The target was NADPH-dependent 7-cyano-7-deazaguanine reductase from a Planctomycetota bacterium: MPTDPAPSHDSLETFPNPRPGREFDIVIEAPEFTCVCPKTGHPDFATIRLTYTPDEKCVELKAYKLYIHAWRNVGIFHEAVTNKIADDLIAALEPVRLKLEGLFHAHGGITTSVIVNYDHNA

The starting binder was a nanobody: QVQLVESGGGLVQAGGSLRLSCAASGIDLDDTMAAWYRQDPGKQRALVARIFMLGSTEYDDSVKGRFTISRDNAKNTVHLQMNSLKPEDTAVYYCNARDAYIGEDYWGQGTQVTVSS

Here is the predicted structure of the unmutated complex.
């Protein structure tokens, strides 16, 4: 079946942070993100850039790739999808800090960038 | 509260037709994408048809040419016209509405469609 409901944080498999006690950032880019324009049904394209400071957990990259791909047939506006991806990652990873950037390609002559910042202690 | 209520399911012989209806309250379907999903026993729900905010439509390949999704914004309803029904079309059908601005999904309780040979 080609189209399912939006993915959830349950699909984001994690593994233990290999260097507890050291603060470091992980940057993961997904340059081929696709979702569907809710108005027209045409594809929207973006780069999703995840930057996070892990606490106890790191995201498993095969699971992340499949999670990102699962959006390809989901109709949703740029602001909503970027926030939902951020929320799912925050729930799965429980990071010290996280930044999620939705860098959407031009649509009608306008590009949109949506940036979500999270800090556990804020 | 948002509520979606499906109707129009039932038992029909192969080759027959059914028209499913979904009445929405607590949400304006103008602000949504509407869809019909089906669920087979023991499986995940799968998209059958959807209608985008500006009226374009998308169908699963197995129902193209037989099923038609439509929306009546004045009555706040969405419909699925199901023609040339096959036993394989037997499933529970669910109405879905998604508020595309916030990404929130709403679901009906489902209506059974049974197609006998």
């Amino acid at each position: 079946m080609p189209t399912d409901p939006a993915p959830s944080h349950d699909s984001l498999e994690t593994f233990p942070n290999p260097r507890p006690g050291r603060e470091f950032d992980i940057v993961i880019e997904a340059p081929e993100f696709t979702c569907v324009c809710p108005k027209t049904g045409h594809p929207d394209f973006a780069t999703i850039r995840l930057t996070y400071t892990p606490d106890e957990k790191c995201v498993e990259l095969k699971a992340y790739k499949l999670y990102i791909h699962a959006w390809r047939n989901v109709g949703i506006f740029h602001e909503a999808v970027t926030n939902k991806i951020a929320d799912d990652l925050i729930a799965a990873l429980e990071p010290v800090r996280l930044k999620l950037e939705g860098l959407f390609h031009a649509h009608g002559g306008i590009t949109t960038s949506v940036i979500v910042n999270y800090d556990h202690n804020a | 509260q948002v509520q979606l209520v499906e109707s129009g399911g039932g038992l029909v012989q192969a080759g027959g037709s059914l028209r499913l209806s979904c009445a929405a309250s607590g949400i304006d379907l103008d602000d949504t994408m509407a869809a019909w999903y089906r669920q087979d026993p023991g499986k995940q729900r799968a998209l059958v048809a959807r209608i985008f905010m500006l009226g374009s439509t998308e169908y699963d390949d197995s129902v193209k040419g037989r099923f038609t999704i439509s929306r009546d914004n004045a009555k706040n309803t969405v419909h699925l016209q199901m023609n040339s029904l096959k036993p394989e079309d037997t499933a529970v059908y669910y109405c879905n509405a998604r508020d595309a601005y916030i990404g929130e999904d709403y679901w009906g309780q489902g209506t059974q469609v049974t197609v006998s040979s």

Residues are numbered sequentially along each chain, without an antibody numbering scheme. The site centered on two stretches of the target, Val36 to Gly41 and Asn73 to Phe77, both mostly loop. The nanobody's CDR2 lay along the first, its CDR3 met the second and reached the helical Lys84, and Met33 of CDR1 touched both. Framework residues rested against the target's N-terminus. All structures and outcomes described here were computed, and none was measured in a laboratory.

The first step made the edit I102M in CDR3, where Ile102 only grazed the target's Ala80 and Lys84. Predicted binding was unchanged. Methionine made the same faint contacts, as might be expected of a hydrophobic swap at the rim. A backbone hydrogen bond between the binder's Ala100 and the target's Phe77 disappeared without evident cost. The starting design remained the current lead.

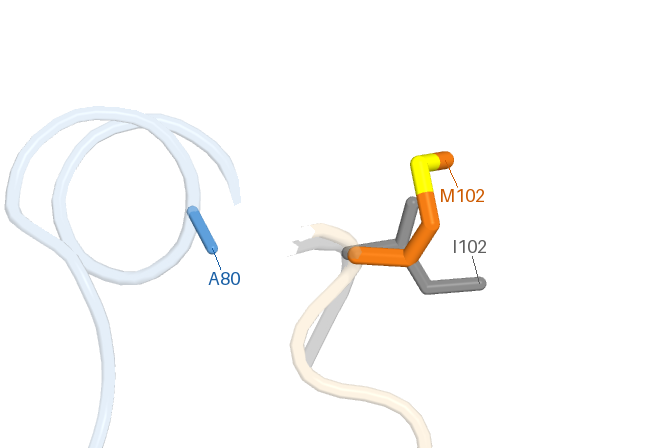
The I102M edit beside the target's Ala80, with the old side chain in gray, the new one in orange and target residues in blue. Here and below, any dashes link polar atoms that lie close in one sampled model; the text goes by what most predictions agree on, which may be fewer bonds.

Next came F52G, at a CDR2 phenylalanine that lay against the target's Val36, Pro38, Thr40 and Gly41. The edit was predicted to diminish binding greatly, and it was dropped. No reliable binding mode emerged. Glycine has no side chain to replace the ring, so it probably left a broad patch of the target uncovered while loosening the binder's loop.

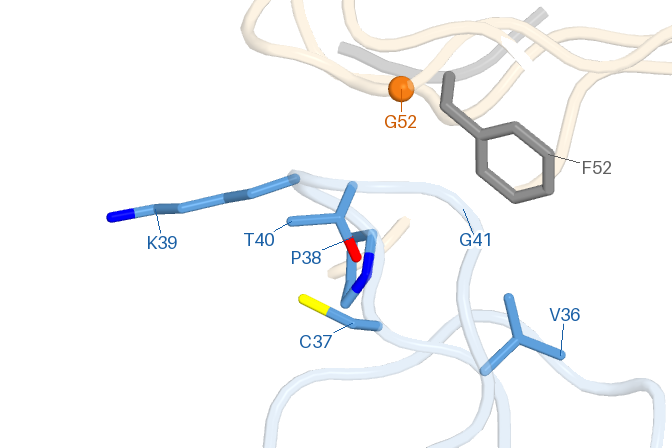
Position 52 with the F52G edit, alongside target residues Val36 to Gly41.

M33Q altered the CDR1 methionine that nestled against the target's Pro38 and Gly75. Predicted binding was sharply reduced, and the nanobody could no longer be placed with confidence. Glutamine is close to methionine in size, which pointed to polarity as the problem: its amide may have been buried without hydrogen-bonding partners. Met33 stayed.

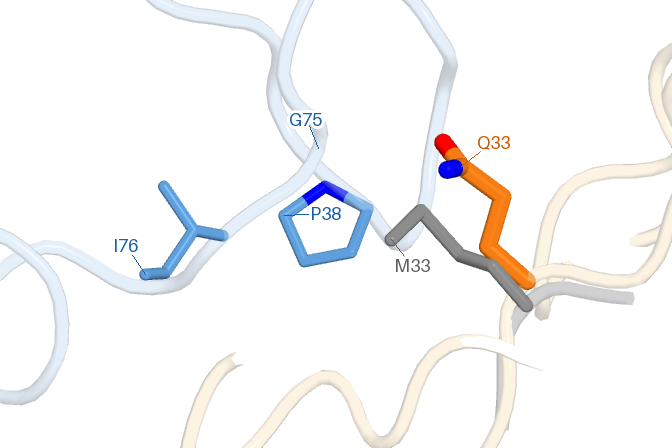
The M33Q edit near the target's Pro38, Gly75 and Ile76.

The following step combined L54K+S56N+R98G. In CDR2, Leu54 lay against the target's Lys39 and shared a backbone hydrogen bond with it, while Ser56 bonded to the backbone of Thr40. Arg98 of CDR3 bonded to the backbone of Gly75. The set was predicted to be harmless, though without gain, and was not kept. Lys54 and Asn56 preserved the old contacts, with Asn56 also leaning on Thr40, whereas Gly98 made no lasting contact. The arginine's bond was apparently dispensable, unless the other edits compensated.

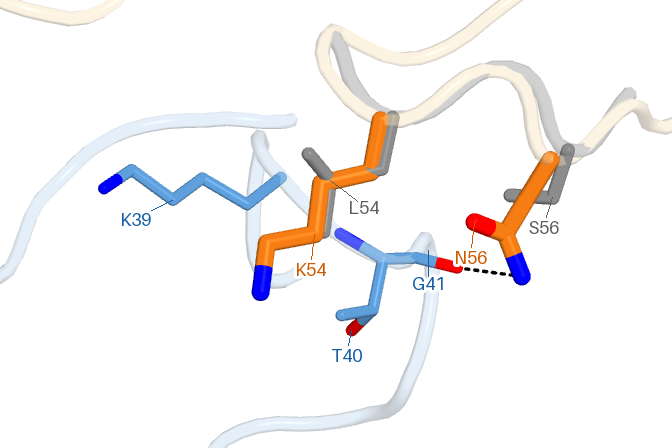
L54K and S56N beside the target's Lys39, Thr40 and Gly41.

M33I+E104L paired an edit at the methionine over the target's Pro38 and Gly75 with one at a CDR3 glutamate that brushed Lys84. Predicted binding was improved, and this variant became the current lead. Ile33 covered the same two residues, while Leu104 had no steady partner. A stiffer, branched hydrophobe may have suited the proline's nonpolar ring, but the contacts did not explain the gain, and neither edit could be credited alone.

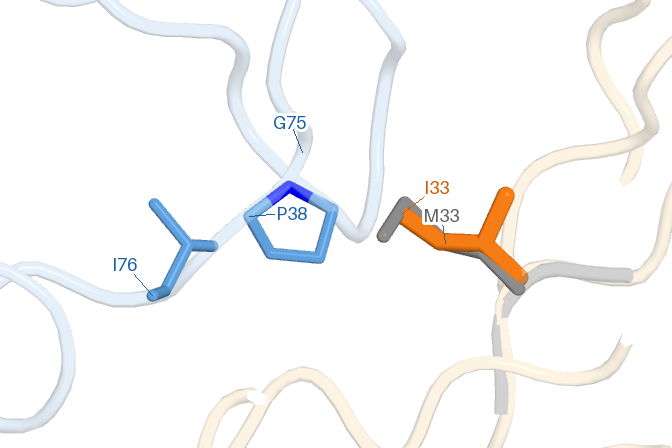
M33I with the target's Pro38, Gly75 and Ile76.

In CDR3, Y101R+I102V replaced a tyrosine resting on the target's Phe77 and an isoleucine that by now skimmed only Ala80. Predicted binding was essentially unchanged, so the current lead stood. Arg101 still lay on Phe77, and Val102 lightly touched Ala80 and Lys84. Arginine's long chain and flat, charged tip can both sit against an aromatic ring, which may be how it stood in for tyrosine.

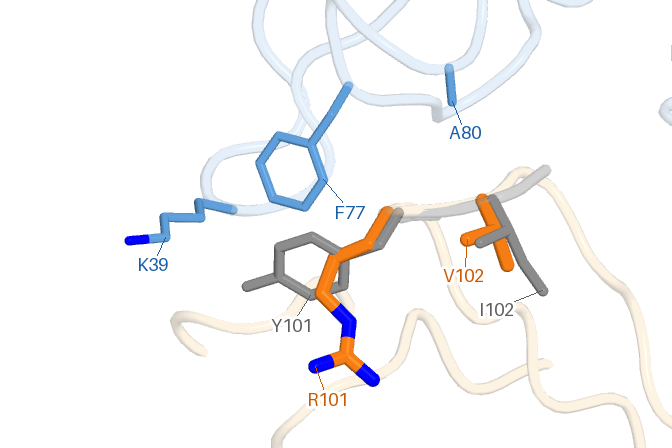
Y101R and I102V near the target's Lys39, Phe77 and Ala80.

R50T changed the CDR2 arginine that donated a hydrogen bond to the backbone of the target's Asn73. It was predicted to be harmful and was set aside. Thr50 merely grazed Pro2. The binder's Tyr37 and Arg98 gained hydrogen bonds to the target's Thr3, and Phe52 met Pro2. Threonine was probably too short to reach Asn73, and the new contacts with a presumably mobile tail did not make up the loss.

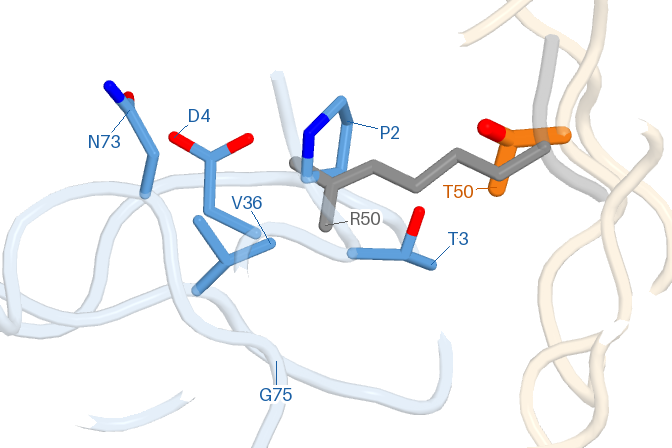
R50T among target residues including Pro2, Thr3, Val36 and Asn73.

The next pair was L54Y+A100M. Leu54 held the target's Lys39, and Ala100 of CDR3 sat against Pro38 and Phe77, sharing a backbone hydrogen bond with the latter. These edits were predicted to diminish binding severely and were discarded. The variant had no dependable docked position. With the two backbones so close at position 100, methionine may not have fitted, although the tyrosine could also have been responsible.

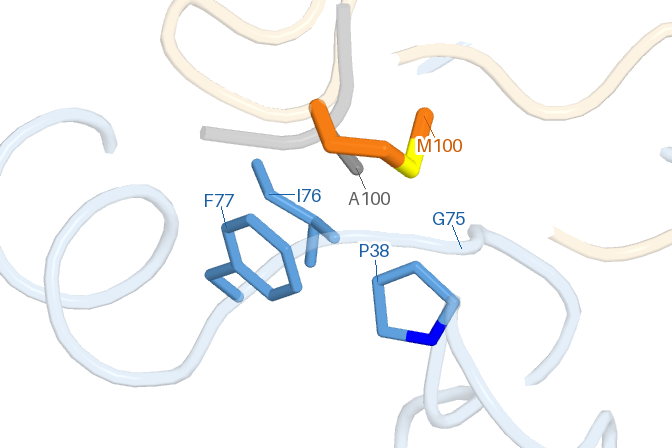
A100M beside the target's Pro38 and Gly75 to Phe77.

R50I+L54D+A100I involved three residues that hydrogen-bonded to the target's backbone, at Asn73, Lys39 and Phe77 respectively. Predicted binding was greatly reduced, with no convincing complex, and the current lead was retained. Ile50 could not supply arginine's bond, Asp54 removed nonpolar surface, and Ile100 added bulk near the target. Any of these might have contributed.

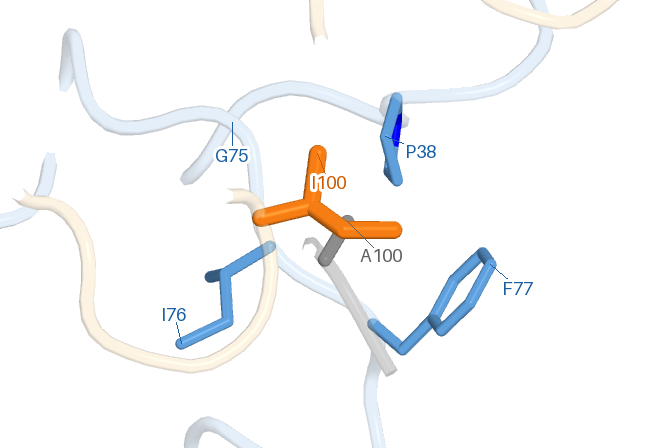
The A100I edit, drawn with the target's Pro38, Gly75, Ile76 and Phe77.

F52Y+M53F edited neighbors in CDR2. Phe52 covered the target's Val36, Pro38, Thr40 and Gly41, while Met53 touched Pro38, Lys39 and Phe77 and made a backbone hydrogen bond with Pro38. The pair was predicted to be very harmful and was rejected. Its placement was too uncertain for contacts to be read. The added hydroxyl may have lacked room, or a rigid ring may have failed to follow methionine's flexible path.

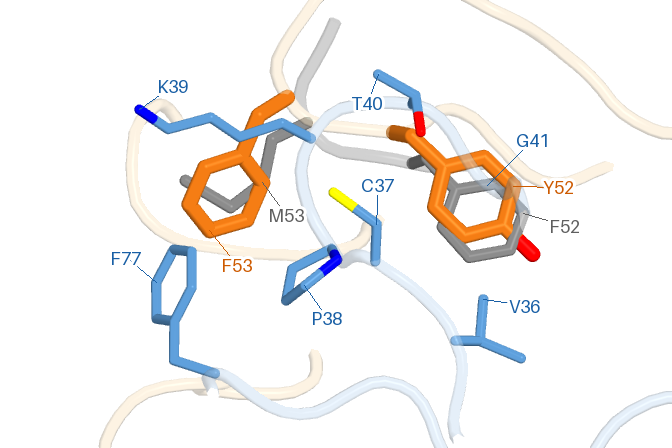
F52Y and M53F against the target's Val36 to Gly41 and Phe77.

A100G removed the methyl group that touched the target's Pro38 and Phe77. Predicted binding was unchanged, and the current lead kept its alanine. Gly100 gave up that packing but retained the backbone hydrogen bond to Phe77, suggesting that the methyl group contributed little.

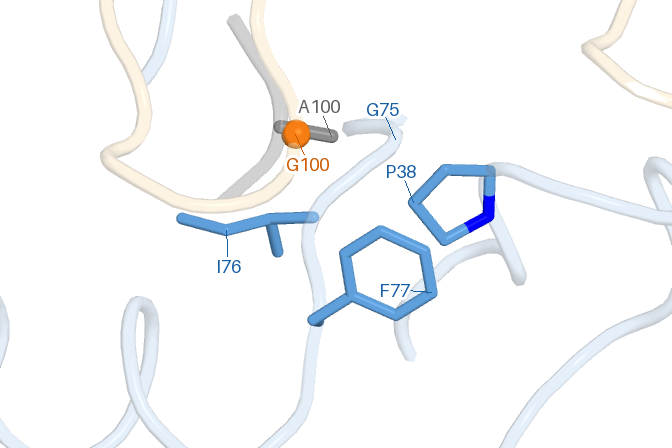
A100G next to the target's Pro38, Gly75, Ile76 and Phe77.

F52W+M53F returned to the two CDR2 residues flanking the target's Pro38. Predicted binding was again much reduced, no trustworthy arrangement was found, and the edits were abandoned. Tryptophan may have been too large for the site. However, both pairs tried here contained M53F, so that edit alone could have accounted for both results.

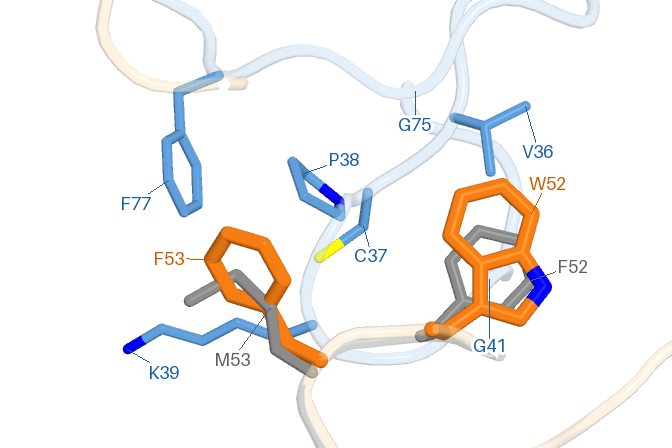
F52W and M53F with nearby target residues, including Val36, Pro38, Lys39 and Phe77.

The next step was D30S+R98A+A100G. Asp30 of CDR1 had no stable contact with the target, Arg98 bonded to Gly75, and Ala100 met Pro38 and Phe77. The combination was predicted to boost binding and became the current lead. Neither Ser30 nor Ala98 engaged the target, and Gly100 kept just its backbone bond, so the contacts offered no explanation. Since A100G alone had been neutral, the gain presumably needed at least one of the other edits, perhaps through an effect on loop shape.

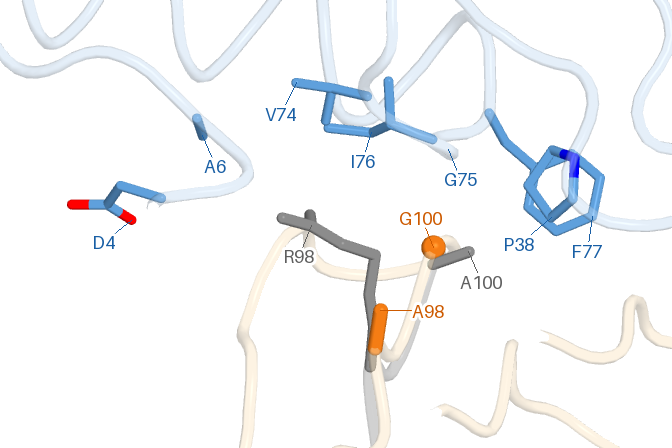
A100G and R98A near the target's Asp4, Ala6, Pro38 and Val74 to Phe77.

F52I+G100R+G103R altered the ring over the target's Val36 and Pro38, along with two CDR3 glycines whose backbones bonded to Phe77 and Lys84. This set was predicted to diminish binding drastically and was not adopted. The nanobody had no well-defined position. Plausible causes included the lost aromatic surface, crowding by two long side chains, and a positive charge introduced near Lys84.

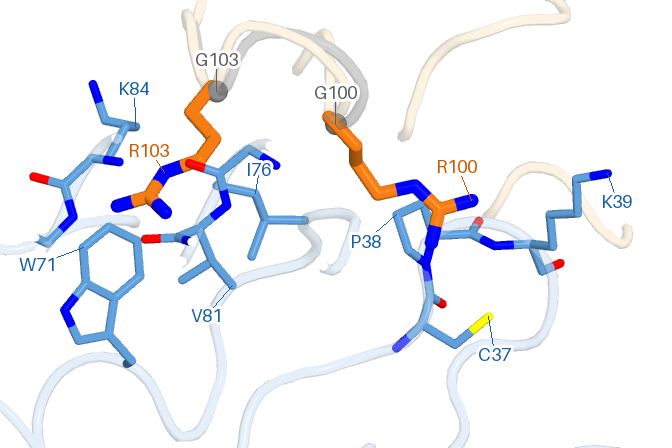
G100R and G103R, laid onto the earlier design's pose, near target residues including Pro38, Ile76, Ala80 and Lys84.

F52S+Y101M replaced two aromatic residues, one spread over the target's Val36, Pro38, Thr40 and Gly41, the other on Phe77. Predicted binding was strongly reduced, and the current lead stayed in place. No credible complex was obtained. The small, polar serine was the likelier cause, given the earlier result with glycine at position 52, but it was not tested separately.

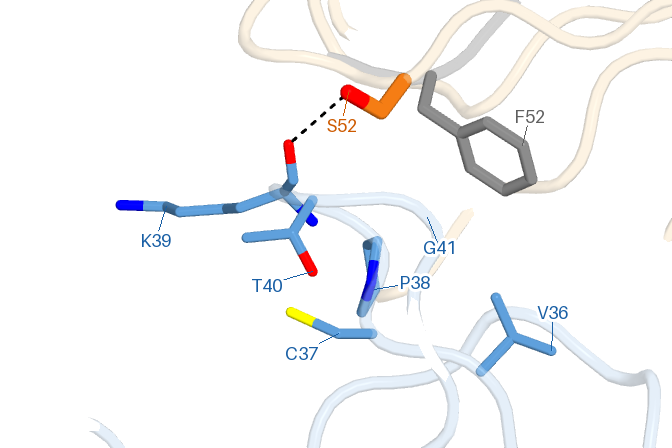
F52S facing the target's Val36 to Gly41.

G100I added a branched side chain to the glycine whose backbone bonded to the target's Phe77. It was predicted to be highly harmful and was dropped. Ile100 did pack against Pro38 and Phe77, and the binder's Asp60 picked up the target's Met1, but the backbone bond was gone. Losing that bond had cost nothing with I102M, so the broader problem was probably bulk that kept CDR3 from seating properly.

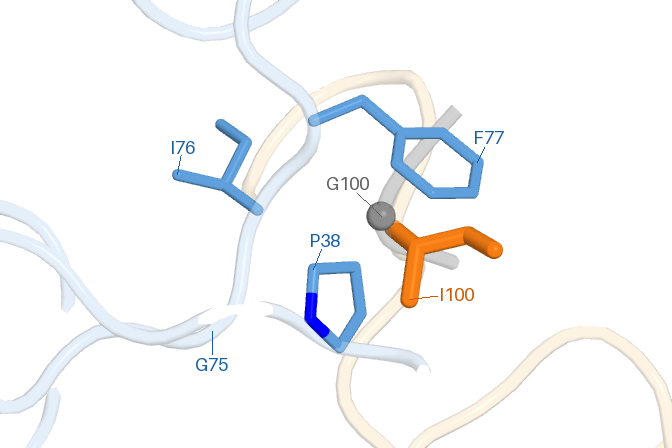
G100I beside the target's Pro38 and Gly75 to Phe77.

D105F changed a CDR3 aspartate that had no regular partner on the target. The edit was predicted to be helpful, and the variant became the current lead. Phe105 settled against Asp4, Pro5 and Ala6 of the target's N-terminal segment and against Val74. The ring probably helped by covering nonpolar surface that had gone unused, and removing a negative charge near Asp4 may also have contributed.

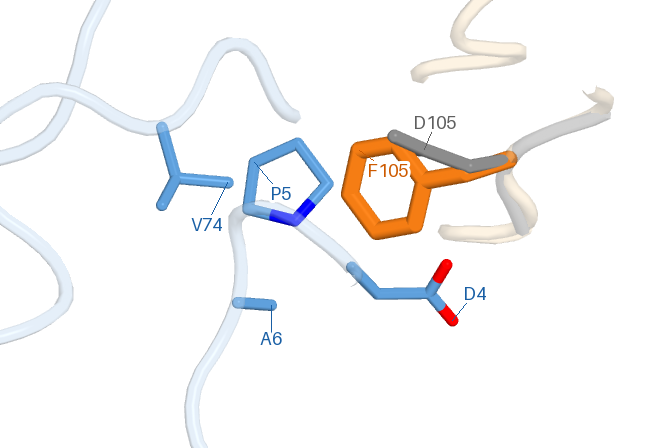
D105F with the target's Asp4, Pro5, Ala6 and Val74.

L54F+G100L+I102V changed the binder residues at the target's Lys39, Phe77 and Ala80, respectively. Predicted binding was markedly reduced, and the set was discarded. Phe54 kept its hold on Lys39, but Leu100 packed on Pro38 and Phe77 without the backbone bond, and Val102 lost touch with the target. The nanobody shifted, separating Met53 from the target's Phe77 and Phe105 from Ala6. By analogy with G100I, leucine probably acted as a wedge.

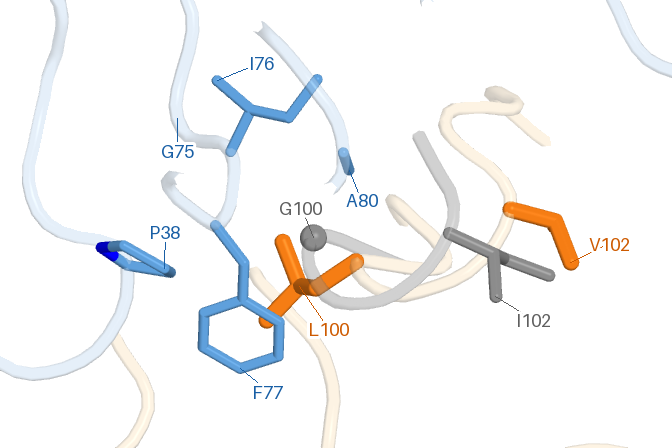
G100L and I102V near the target's Pro38, Gly75 to Phe77 and Ala80.

L54F+G100L+Y101F edited the leucine on the target's Lys39 and the glycine and tyrosine that met Phe77. The combination was predicted to diminish binding heavily and was not carried forward. No binding mode could be assigned with confidence. Crowding at position 100 again offered an explanation, though the two phenylalanines could not be cleared.

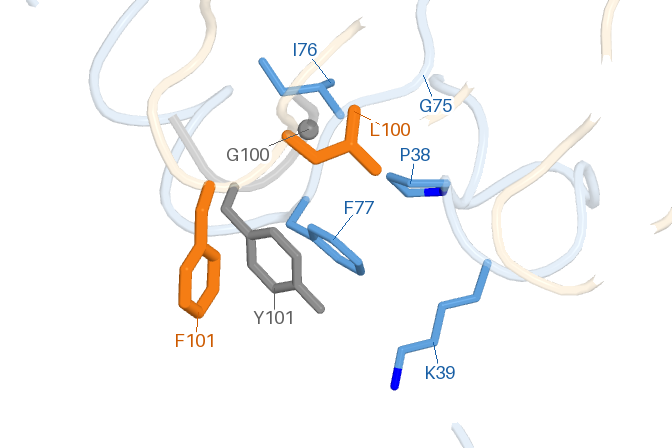
G100L and Y101F, laid onto the earlier design's pose, beside the target's Pro38, Lys39 and Gly75 to Phe77.

The best design overall carried D30S+M33I+R98A+A100G+E104L+D105F: QVQLVESGGGLVQAGGSLRLSCAASGIDLSDTIAAWYRQDPGKQRALVARIFMLGSTEYDDSVKGRFTISRDNAKNTVHLQMNSLKPEDTAVYYCNAADGYIGLFYWGQGTQVTVSS

Its predicted binding was greatly improved over the start, and its interface was modelled with confidence. That interface also included a hydrogen bond from the binder's framework residue Trp107 to the target's Asp4.

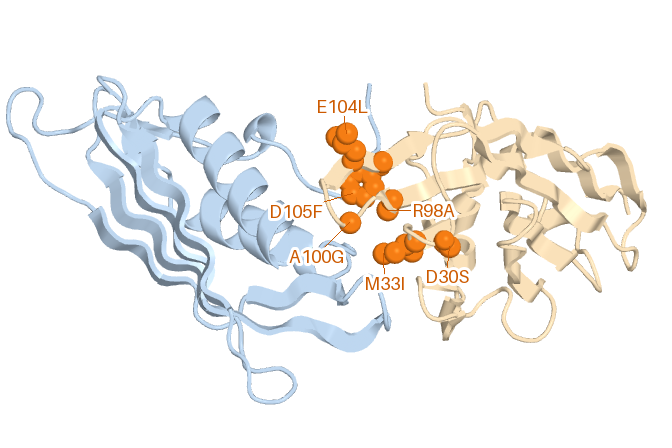
The whole final complex, with the target in pale blue, the binder in pale orange and side chains that differ from the start as orange spheres.

For this target, the predictions favor nonpolar cover around Pro38, supported by hydrogen bonds to the exposed loop backbone. On the binder, that means isoleucine or methionine at position 33, phenylalanine at 52 and methionine at 53, although 53 was never varied alone. Arg50 supplies the reach to the target's Asn73, and positions 54 and 56 bond to Lys39 and Thr40. Position 100 is best kept as glycine or alanine, letting its backbone approach the target's Phe77, with tyrosine or possibly arginine at 101 lying on that ring. Phenylalanine at 105 extends the interface to the target's N-terminal segment and Val74. Position 102 appears tolerant, and arginine at 98 is not required. The predictions argue against a polar side chain at 33, removing the ring at 52, shortening Arg50 and putting anything bulky at 100.